# Editing a nanobody against the UPF0250 protein Sbal223_1087

Target, from Shewanella baltica Sbal223_1087: MLDTKFDELMDFPCAFPFKVVGEAHETLTDKVVAVVQKHAPGDYSPSTKTSSKGSYHSITIRVTVTSKDHIEILYTELAAIEGVRRVL

Starting nanobody (VHH): EVQLVESGGGVVQPGGSLRLSCAASGFTLSDRILYWYRQAAGIERELIAAINWDGMKLYVDSVKGRFTISRDNSENTMYLQMNSLRAEDTGLYYCATSSLEGYGGFFAYWGQGTLVTVSS

Backbone model:
């Protein structure tokens, strides 16, 4: 993983947007929220968009993050969800 | 082929302005985090500004209020508007972006740089 040092411009704690792109499956949003809840308990109202052909969902969730490591574990675990193609 | 190309650098007097551009080809910028770095002679590149896919902008303190990062998805281009330039802003300016390879796209592609010289 190339270190962009993006976190050096951040003032933690702060809201960080995650976008999860994955195969269109009815449980994907629930799995995304479960990962986020594990690492950042809270109330979440993620938004979901469906690709024009219906094959993929794009799920946006904003998470209050406390450190670079917090961001990295969220990326890692979100990317590990079955059917996820990308985490932004 | 994936490319980032910076342009807009030049020589300017202190207090002057420049607008840098970073044009992408071979991929789209719209879903990516975009970055500006600068490198003065003999030191490491410094991250100075970033813009997320949702428009959130971050700046290093030394450029806040003077530099503005922006993006134009229809032109597949990112910009850096640099105002109130100082001699300390002299350097080679690079744009970069994340690559979406697994864990959140922290991998970055780099341009070749565009030179900004601030001198009286």
């Amino acid at each position: 993983m190339l270190d962009t040092k993006f976190d050096e411009l951040m003032d933690f704690p702060c809201a960080f947007p995650f976008k999860v792109v994955g195969e269109a499956h009815e449980t994907l949003t629930d799995k995304v929220v479960a990962v986020v809840q594990k690492h950042a308990p809270g109330d979440y109202s993620p938004s979901t968009k469906t690709s024009s052909k219906g094959s993929y969902h794009s799920i946006t969730i904003r998470v209050t993050v406390t450190s670079k490591d917090h961001i990295e574990i969220l990326y890692t675990e979100l990317a590990a969800i079955e059917g996820v193609r990308r985490v932004l | 082929e994936v490319q980032l190309v910076e342009s807009g650098g030049g020589v300017v007097q202190p207090g002057g302005s420049l607008r840098l551009s970073c044009a992408a080809s071979g991929f789209t910028l719209s879903d990516r985090i975009l970055y500006w770095y600068r490198q003065a002679a003999g030191i490491e590149r410094e991250l100075i500004a970033a813009i997320n896919w949702d428009g959130m902008k971050l700046y290093v303190d030394s450029v806040k209020g003077r530099f503005t990062i922006s993006r134009d998805n229809s032109e597949n281009t990112m910009y850096l508007q640099m105002n109130s330039l100082r001699a300390e802003d002299t350097g080679l300016y690079y744009c970069a972006t994340s690559s979406l390879e697994g864990y959140g796209g922290f991998f970055a592609y780099w341009g070749q740089g565009t030179l900004v010289t601030v001198s009286s």

Numbering is sequential along each chain and follows no antibody scheme. At the start, binder I33, Y35, Y37, L47, A50 and L58 covered target T4, F6 and L9, in the N-terminal loop and helix. Binder W53 and L100 lay against strand residues, flanked by salt bridges from binder D31 to target K19 and binder D54 to target R62.

All structures and outcomes here were computed, and none was confirmed by experiment. Each step edited the binder and was compared with the working design, the best one up to that point.

## Step 1: N52V + L100W

The prediction flagged N52V + L100W as a possible affinity gain. In CDR2, N52 had only grazed target P17, whereas valine packed against target F16. In CDR3, L100 had rested on target R86 and L88; in the shifted pose, W100 met target Y75 and made a backbone hydrogen bond with V87.

Binder W53 also gained a hydrogen bond to the target P17 backbone. A nonpolar residue plausibly suited that greasy patch better than asparagine, but neither edit was isolated. Both entered the working design.

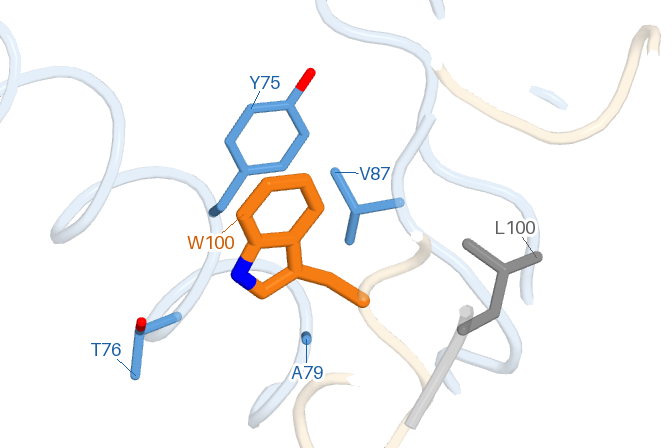
L100W near target Y75 and V87, with the old side chain gray, the new one orange and target residues blue. These views use one predicted model apiece and draw its polar contacts as dashes; some don't hold up in repeat predictions, and the text doesn't count them.

## Step 2: I33F + V52L + F107L

With I33F + V52L + F107L introduced, the predicted verdict for binding was improvement. In CDR1, I33 had skimmed target F6 and Y75, while F33 settled against F6 and F16. Binder L52 reached target P17 as well as F16, and L107 in CDR3 brushed target D3, where F107 had lacked a steady partner.

The larger side chains at 33 and 52 may have filled the hydrophobic surface more fully. The pose moved again, and binder W100 lost its new contacts. All three edits were kept.

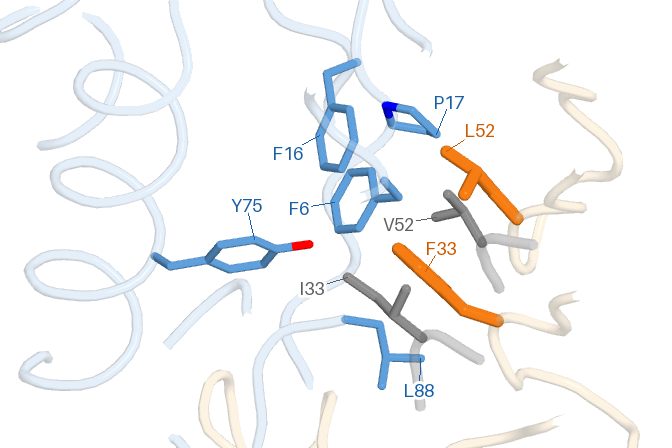
I33F + V52L beside target F6, F16 and P17.

## Step 3: Y35L

Y35L was expected to weaken binding. The CDR1 tyrosine had lain against target T4 and F6, but leucine scarcely reached F6. Binder F33 also lost target F6, and binder Y37 lost its hydrogen bond to the target T4 backbone. The long, flat ring probably helped seat the target's N-terminal stretch. Y35 stayed.

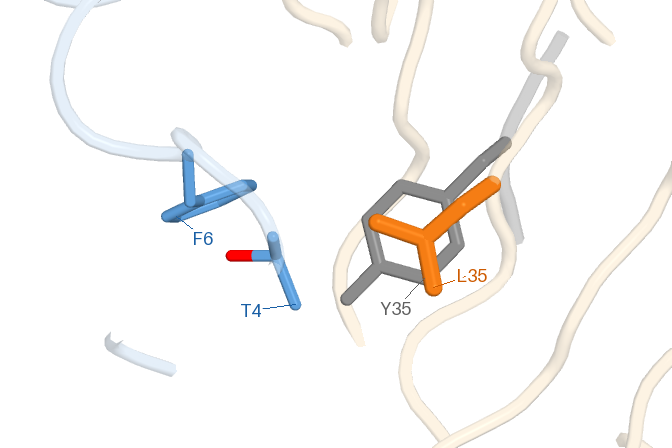
Y35L with target T4 and F6.

## Step 4: M56Y + G102V

M56Y + G102V drew a computed flag for possible affinity loss. In CDR2, M56 had lightly touched target A15 and P17, and tyrosine found no lasting contact. In CDR3, G102 had grazed target V87, while valine packed against A79, V84 and R85.

Despite that added packing, binder Y103 came off target Y75. The loop may have needed glycine's flexibility, or tyrosine may have fitted poorly at 56. Neither edit was kept.

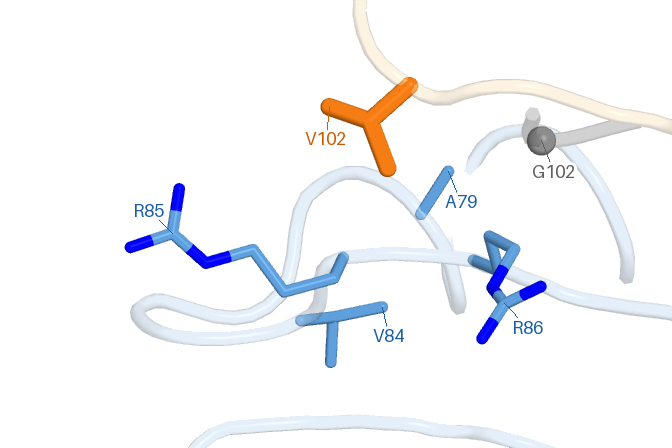
G102V with target A79, V84, R85 and R86.

## Step 5: Y103R + F106G

For Y103R + F106G, the modelled verdict on binding was essentially no change. Both edits removed CDR3 rings. Position 103 traded target Y75 for A79, and glycine gave up the packing of F106 against target L2.

As the pose shifted, binder S99 hydrogen-bonded to target R86 and binder W100 regained target Y75, which may have offset the losses. The working design stood.

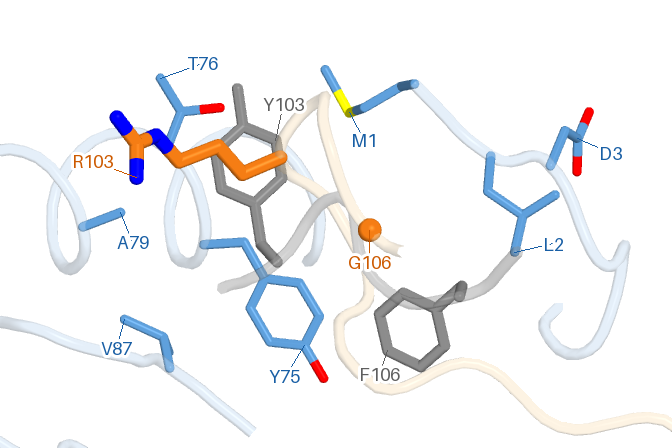
Y103R + F106G near target L2, Y75 and A79.

## Step 6: Y103R

Y103R alone was expected to leave binding about as it was. Arginine lost the tyrosine's contact with target Y75 and only brushed A80. Elsewhere, binder W53 gained a hydrogen bond to the target L88 backbone, while binder R32 came near the like-charged target R86. The ring at 103 seemed dispensable here, but arginine offered no advantage and was dropped.

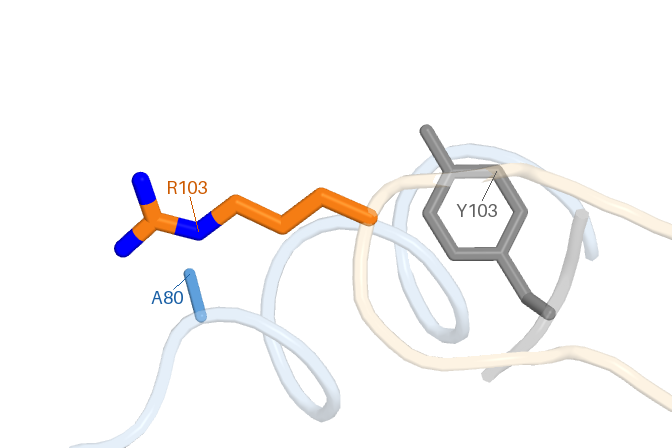
Y103R beside target A80.

## Step 7: W53M + D54I

The prediction flagged W53M + D54I for a large possible affinity loss. In CDR2, W53 had spanned target P17, K19, T60 and L88 and hydrogen-bonded to the P17 backbone. Binder D54 had touched target P17 and formed the salt bridge with R62.

The edited binder could not be placed reliably, so its contacts were unknown. Methionine lacks the indole's broad face and NH donor, and isoleucine cannot pair with a charge, so either edit could have done the damage. Both were discarded.

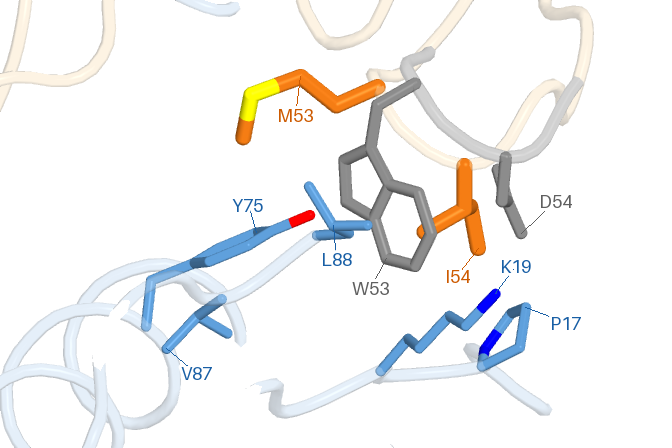
W53M + D54I with target P17, K19 and L88.

## Step 8: Y59R + F106Y

With Y59R + F106Y in place, predicted binding was about unchanged. Position 59 in CDR2 skimmed target L9 with either side chain. In CDR3, F106 had packed against target L2, and tyrosine extended this to M1 and D3. Covering more of the chain's tip brought no evident benefit, perhaps because such ends tend to be mobile. The edits were not carried forward.

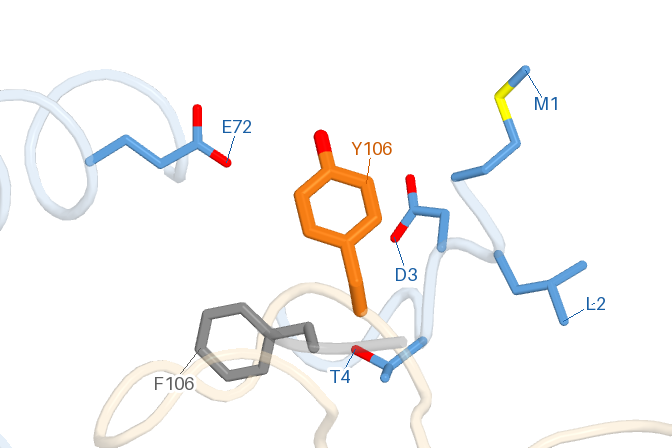
F106Y near target M1, L2 and D3.

## Step 9: F33I + L107F

F33I + L107F was expected to make little difference to binding. In a shifted pose, I33 met target Y75 in place of F6 and F16, and F107 lost the light touch on target D3. Binder Y35 and Y37 moved from target T4 to L2.

This undid step 2 except for V52L, which suggested that leucine at 52 supplied most of that gain. The working design retained F33 and L107.

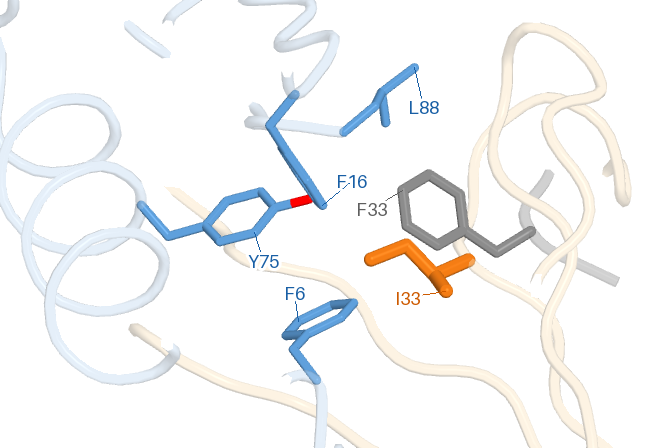
F33I among target F6, F16, Y75 and L88.

## Step 10: F106H

F106H earned a computed flag for possible affinity gain. Phenylalanine had packed against target L2, whereas histidine only grazed it, so the contacts did not explain the result. A more polar side chain may have been more comfortable at this edge of the interface. H106 joined the working design.

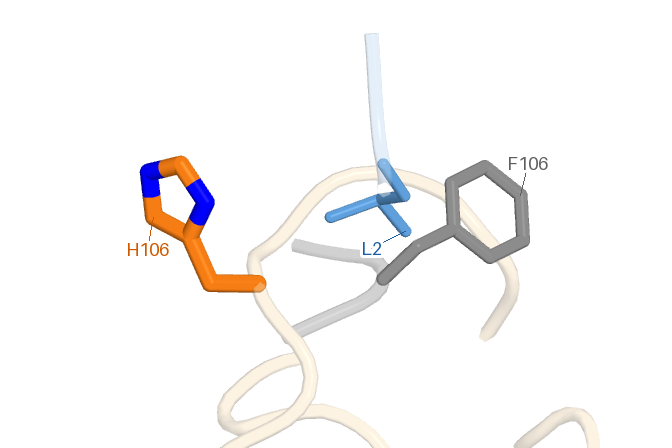
F106H beside target L2.

## Step 11: S99T + Y103R

With S99T + Y103R introduced, the predicted verdict for binding was impairment. Neither serine nor threonine at CDR3 position 99 held a steady target contact. Binder Y103 had by now been nestling against target M1, F6 and Y75, and arginine kept only Y75.

Losing that wider packing may have mattered, or the branched threonine may have disturbed the loop. Both edits were rejected.

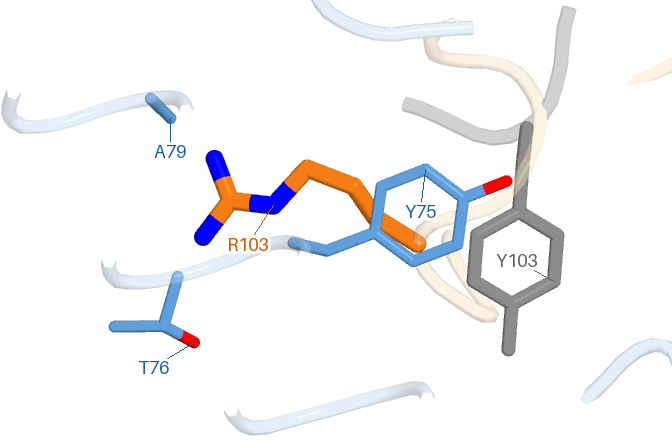
Y103R with target Y75, T76 and A79.

## Step 12: R32Y + F33N + W100L

R32Y + F33N + W100L was expected to leave binding much the same. In CDR1, R32 had had no stable partner, while tyrosine lay against target R86 and L88 and hydrogen-bonded to R86. Binder N33 gave up the packing on target F6 and F16. In CDR3, W100 had skimmed target R86; leucine met Y75 and A79 and made a backbone hydrogen bond with V87.

The pose shifted, and the salt bridge from binder K64 to target D11 disappeared. Gains and losses apparently cancelled, and the working design stayed put.

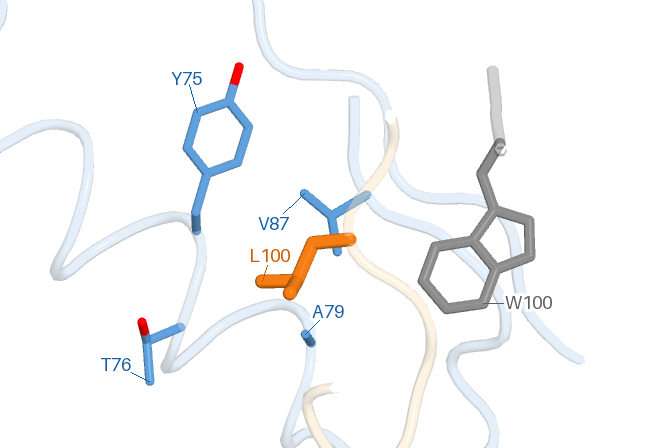
W100L near target Y75, A79 and V87.

## Step 13: W100L + H106N

The prediction flagged W100L + H106N as a slight possible affinity gain. Before and after, these CDR3 positions made only glancing contact, 100 with target R86 and 106 with target L2. Binder W53 picked up target F18, so the smaller side chains may have helped indirectly. Both edits were kept, restoring the original leucine at 100.

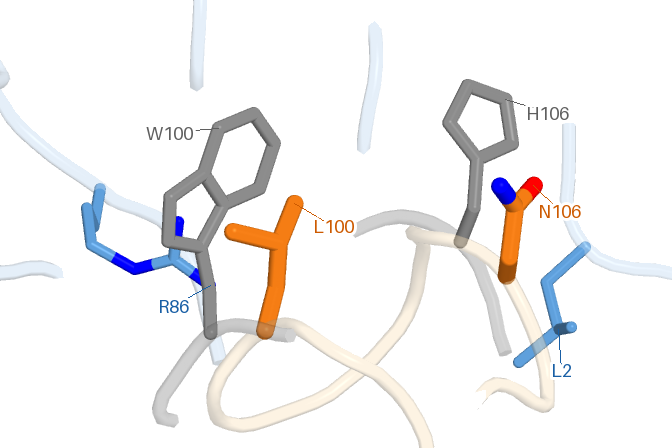
W100L + H106N with target R86 and L2.

## Step 14: Y103R

For Y103R in this new background, the computed verdict on binding was no real change. Tyrosine had contacted target M1, F6, E72 and Y75, with a hydrogen bond to E72. Arginine held on to M1 and Y75 and hydrogen-bonded to target T76.

Binder G105 also formed backbone hydrogen bonds with target D3 and T4. These and arginine's long aliphatic stem may have compensated for the ring. Y103 remained.

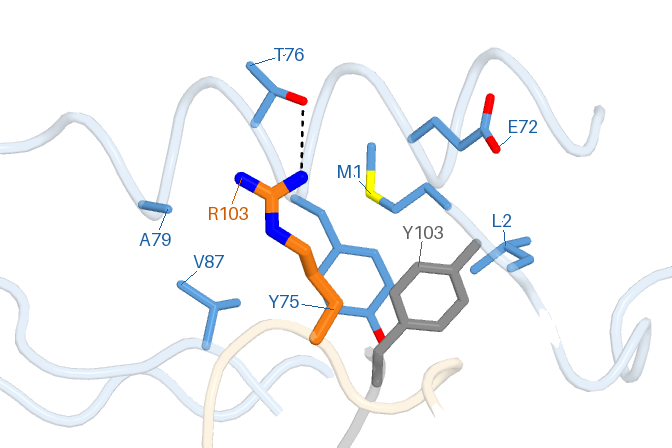
Y103R among target M1, E72, Y75 and T76.

## Step 15: R32N + E101Q

R32N + E101Q was expected to weaken binding greatly. Unlike the unpartnered R32, N32 hydrogen-bonded to target R86, while Q101 in CDR3 lost the backbone hydrogen bond that E101 had made to that residue.

The pose moved, and binder D31 lost both its salt bridge with target K19 and its packing on L88. Binder Y35 left target T4 too. Displacement of CDR1 was a plausible cause, and neither edit was kept.

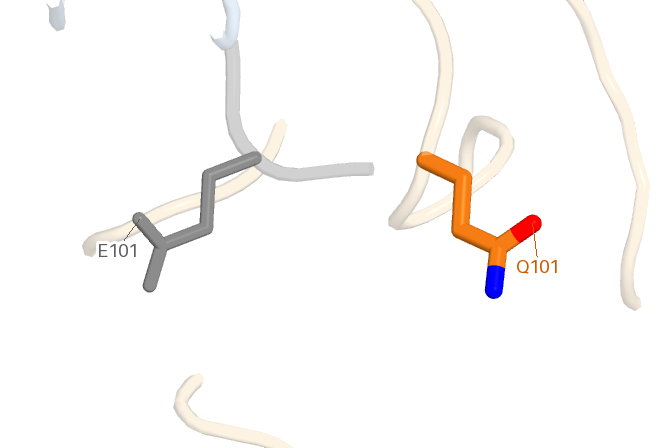
E101Q, with no target residue close enough to draw.

## Step 16: R32N

R32N alone raised a computed flag for a large possible affinity loss. Asparagine again made a hydrogen bond to target R86 that arginine had not, and binder D31 again lost target K19 and L88. Binder F33 also came off target F16.

This edit was thus sufficient for a large predicted drop. Tyrosine had also bonded to R86 in step 12 and was tolerated alongside other edits, so a large residue at 32 may have helped hold CDR1 in shape. R32 stayed.

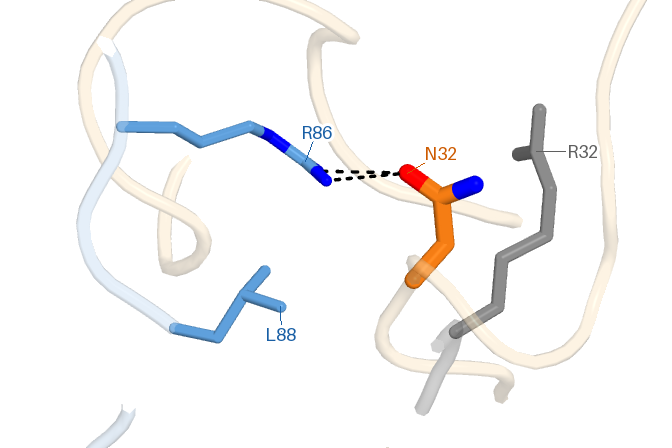
R32N beside target R86 and L88.

## Step 17: K57T

With K57T introduced, the predicted verdict for binding was no appreciable change. Neither side chain at this CDR2 position engaged the target steadily, which probably explained the tolerance. Binder Y35 gained packing on target F6, and binder N106 on target L2, without evident benefit. The edit was left out.

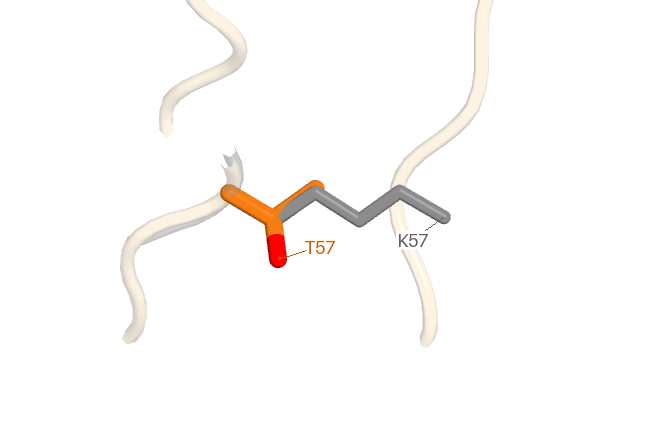
K57T, with no target residue near enough to show.

## Step 18: E101Q + Y103R

E101Q + Y103R was expected to weaken binding, though with some doubt. Binder Q101 again lacked the backbone hydrogen bond to target R86. Binder R103 kept target Y75 and hydrogen-bonded to T76, but lost M1, F6 and E72.

Since Y103R alone had been neutral in this design, suspicion fell on E101Q or the combination. Glutamate's charge may have helped hold the loop near target R86. Neither edit was adopted.

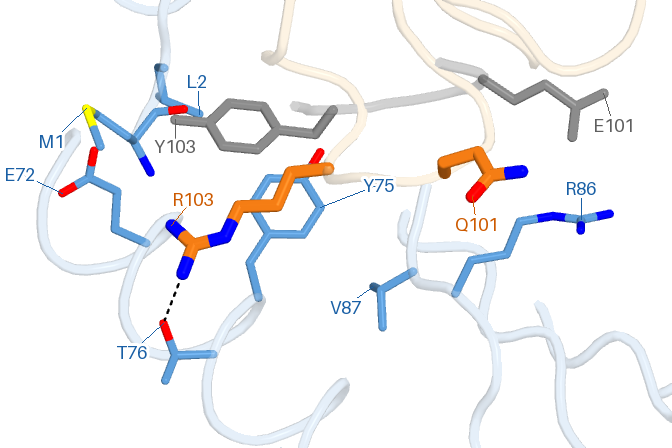
E101Q + Y103R near target E72, Y75, T76 and R86.

## The final design and what the target favored

The best design was the one from step 13: EVQLVESGGGVVQPGGSLRLSCAASGFTLSDRFLYWYRQAAGIERELIAAILWDGMKLYVDSVKGRFTISRDNSENTMYLQMNSLRAEDTGLYYCATSSLEGYGGNLAYWGQGTLVTVSS

It differed from the start by I33F + N52L + F106N + F107L and was predicted to bind far better, with moderate confidence in the modelled interface.

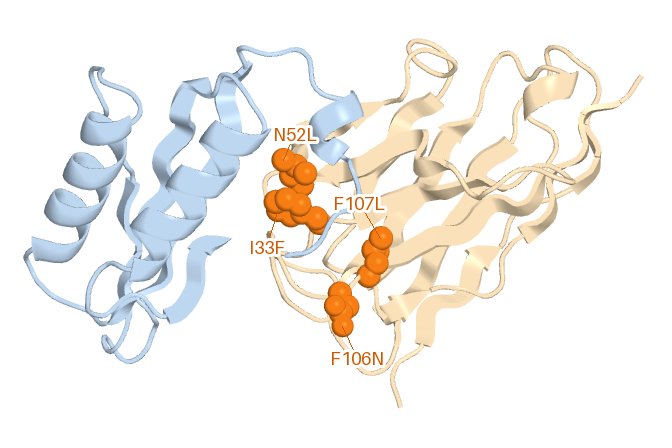
The whole final complex, with the target pale blue, the binder pale orange and side chains that differ from the start as orange spheres.

The predictions favored hydrophobic cover for target F6, L9, F16 and P17. Binder leucine at 52 had the best support, with L47 and L58 alongside, while 33 accepted phenylalanine or isoleucine. Binder Y35 was preferred to leucine against target T4.

Along the target's strands, the favored design used binder W53 for broad packing and a hydrogen bond, with binder D31 and D54 opposite target K19 and R62. In CDR3, the predictions leaned toward polar histidine or asparagine at 106 and tentatively toward glutamate at 101. Tryptophan was unnecessary at 100, and 103 took tyrosine or, as a lone edit, arginine.

The predictions argued most strongly against replacing binder W53 and D54 together and against asparagine at 32, even though R32 had no steady target contact. They also disfavored Y35L and the pairs M56Y + G102V and S99T + Y103R.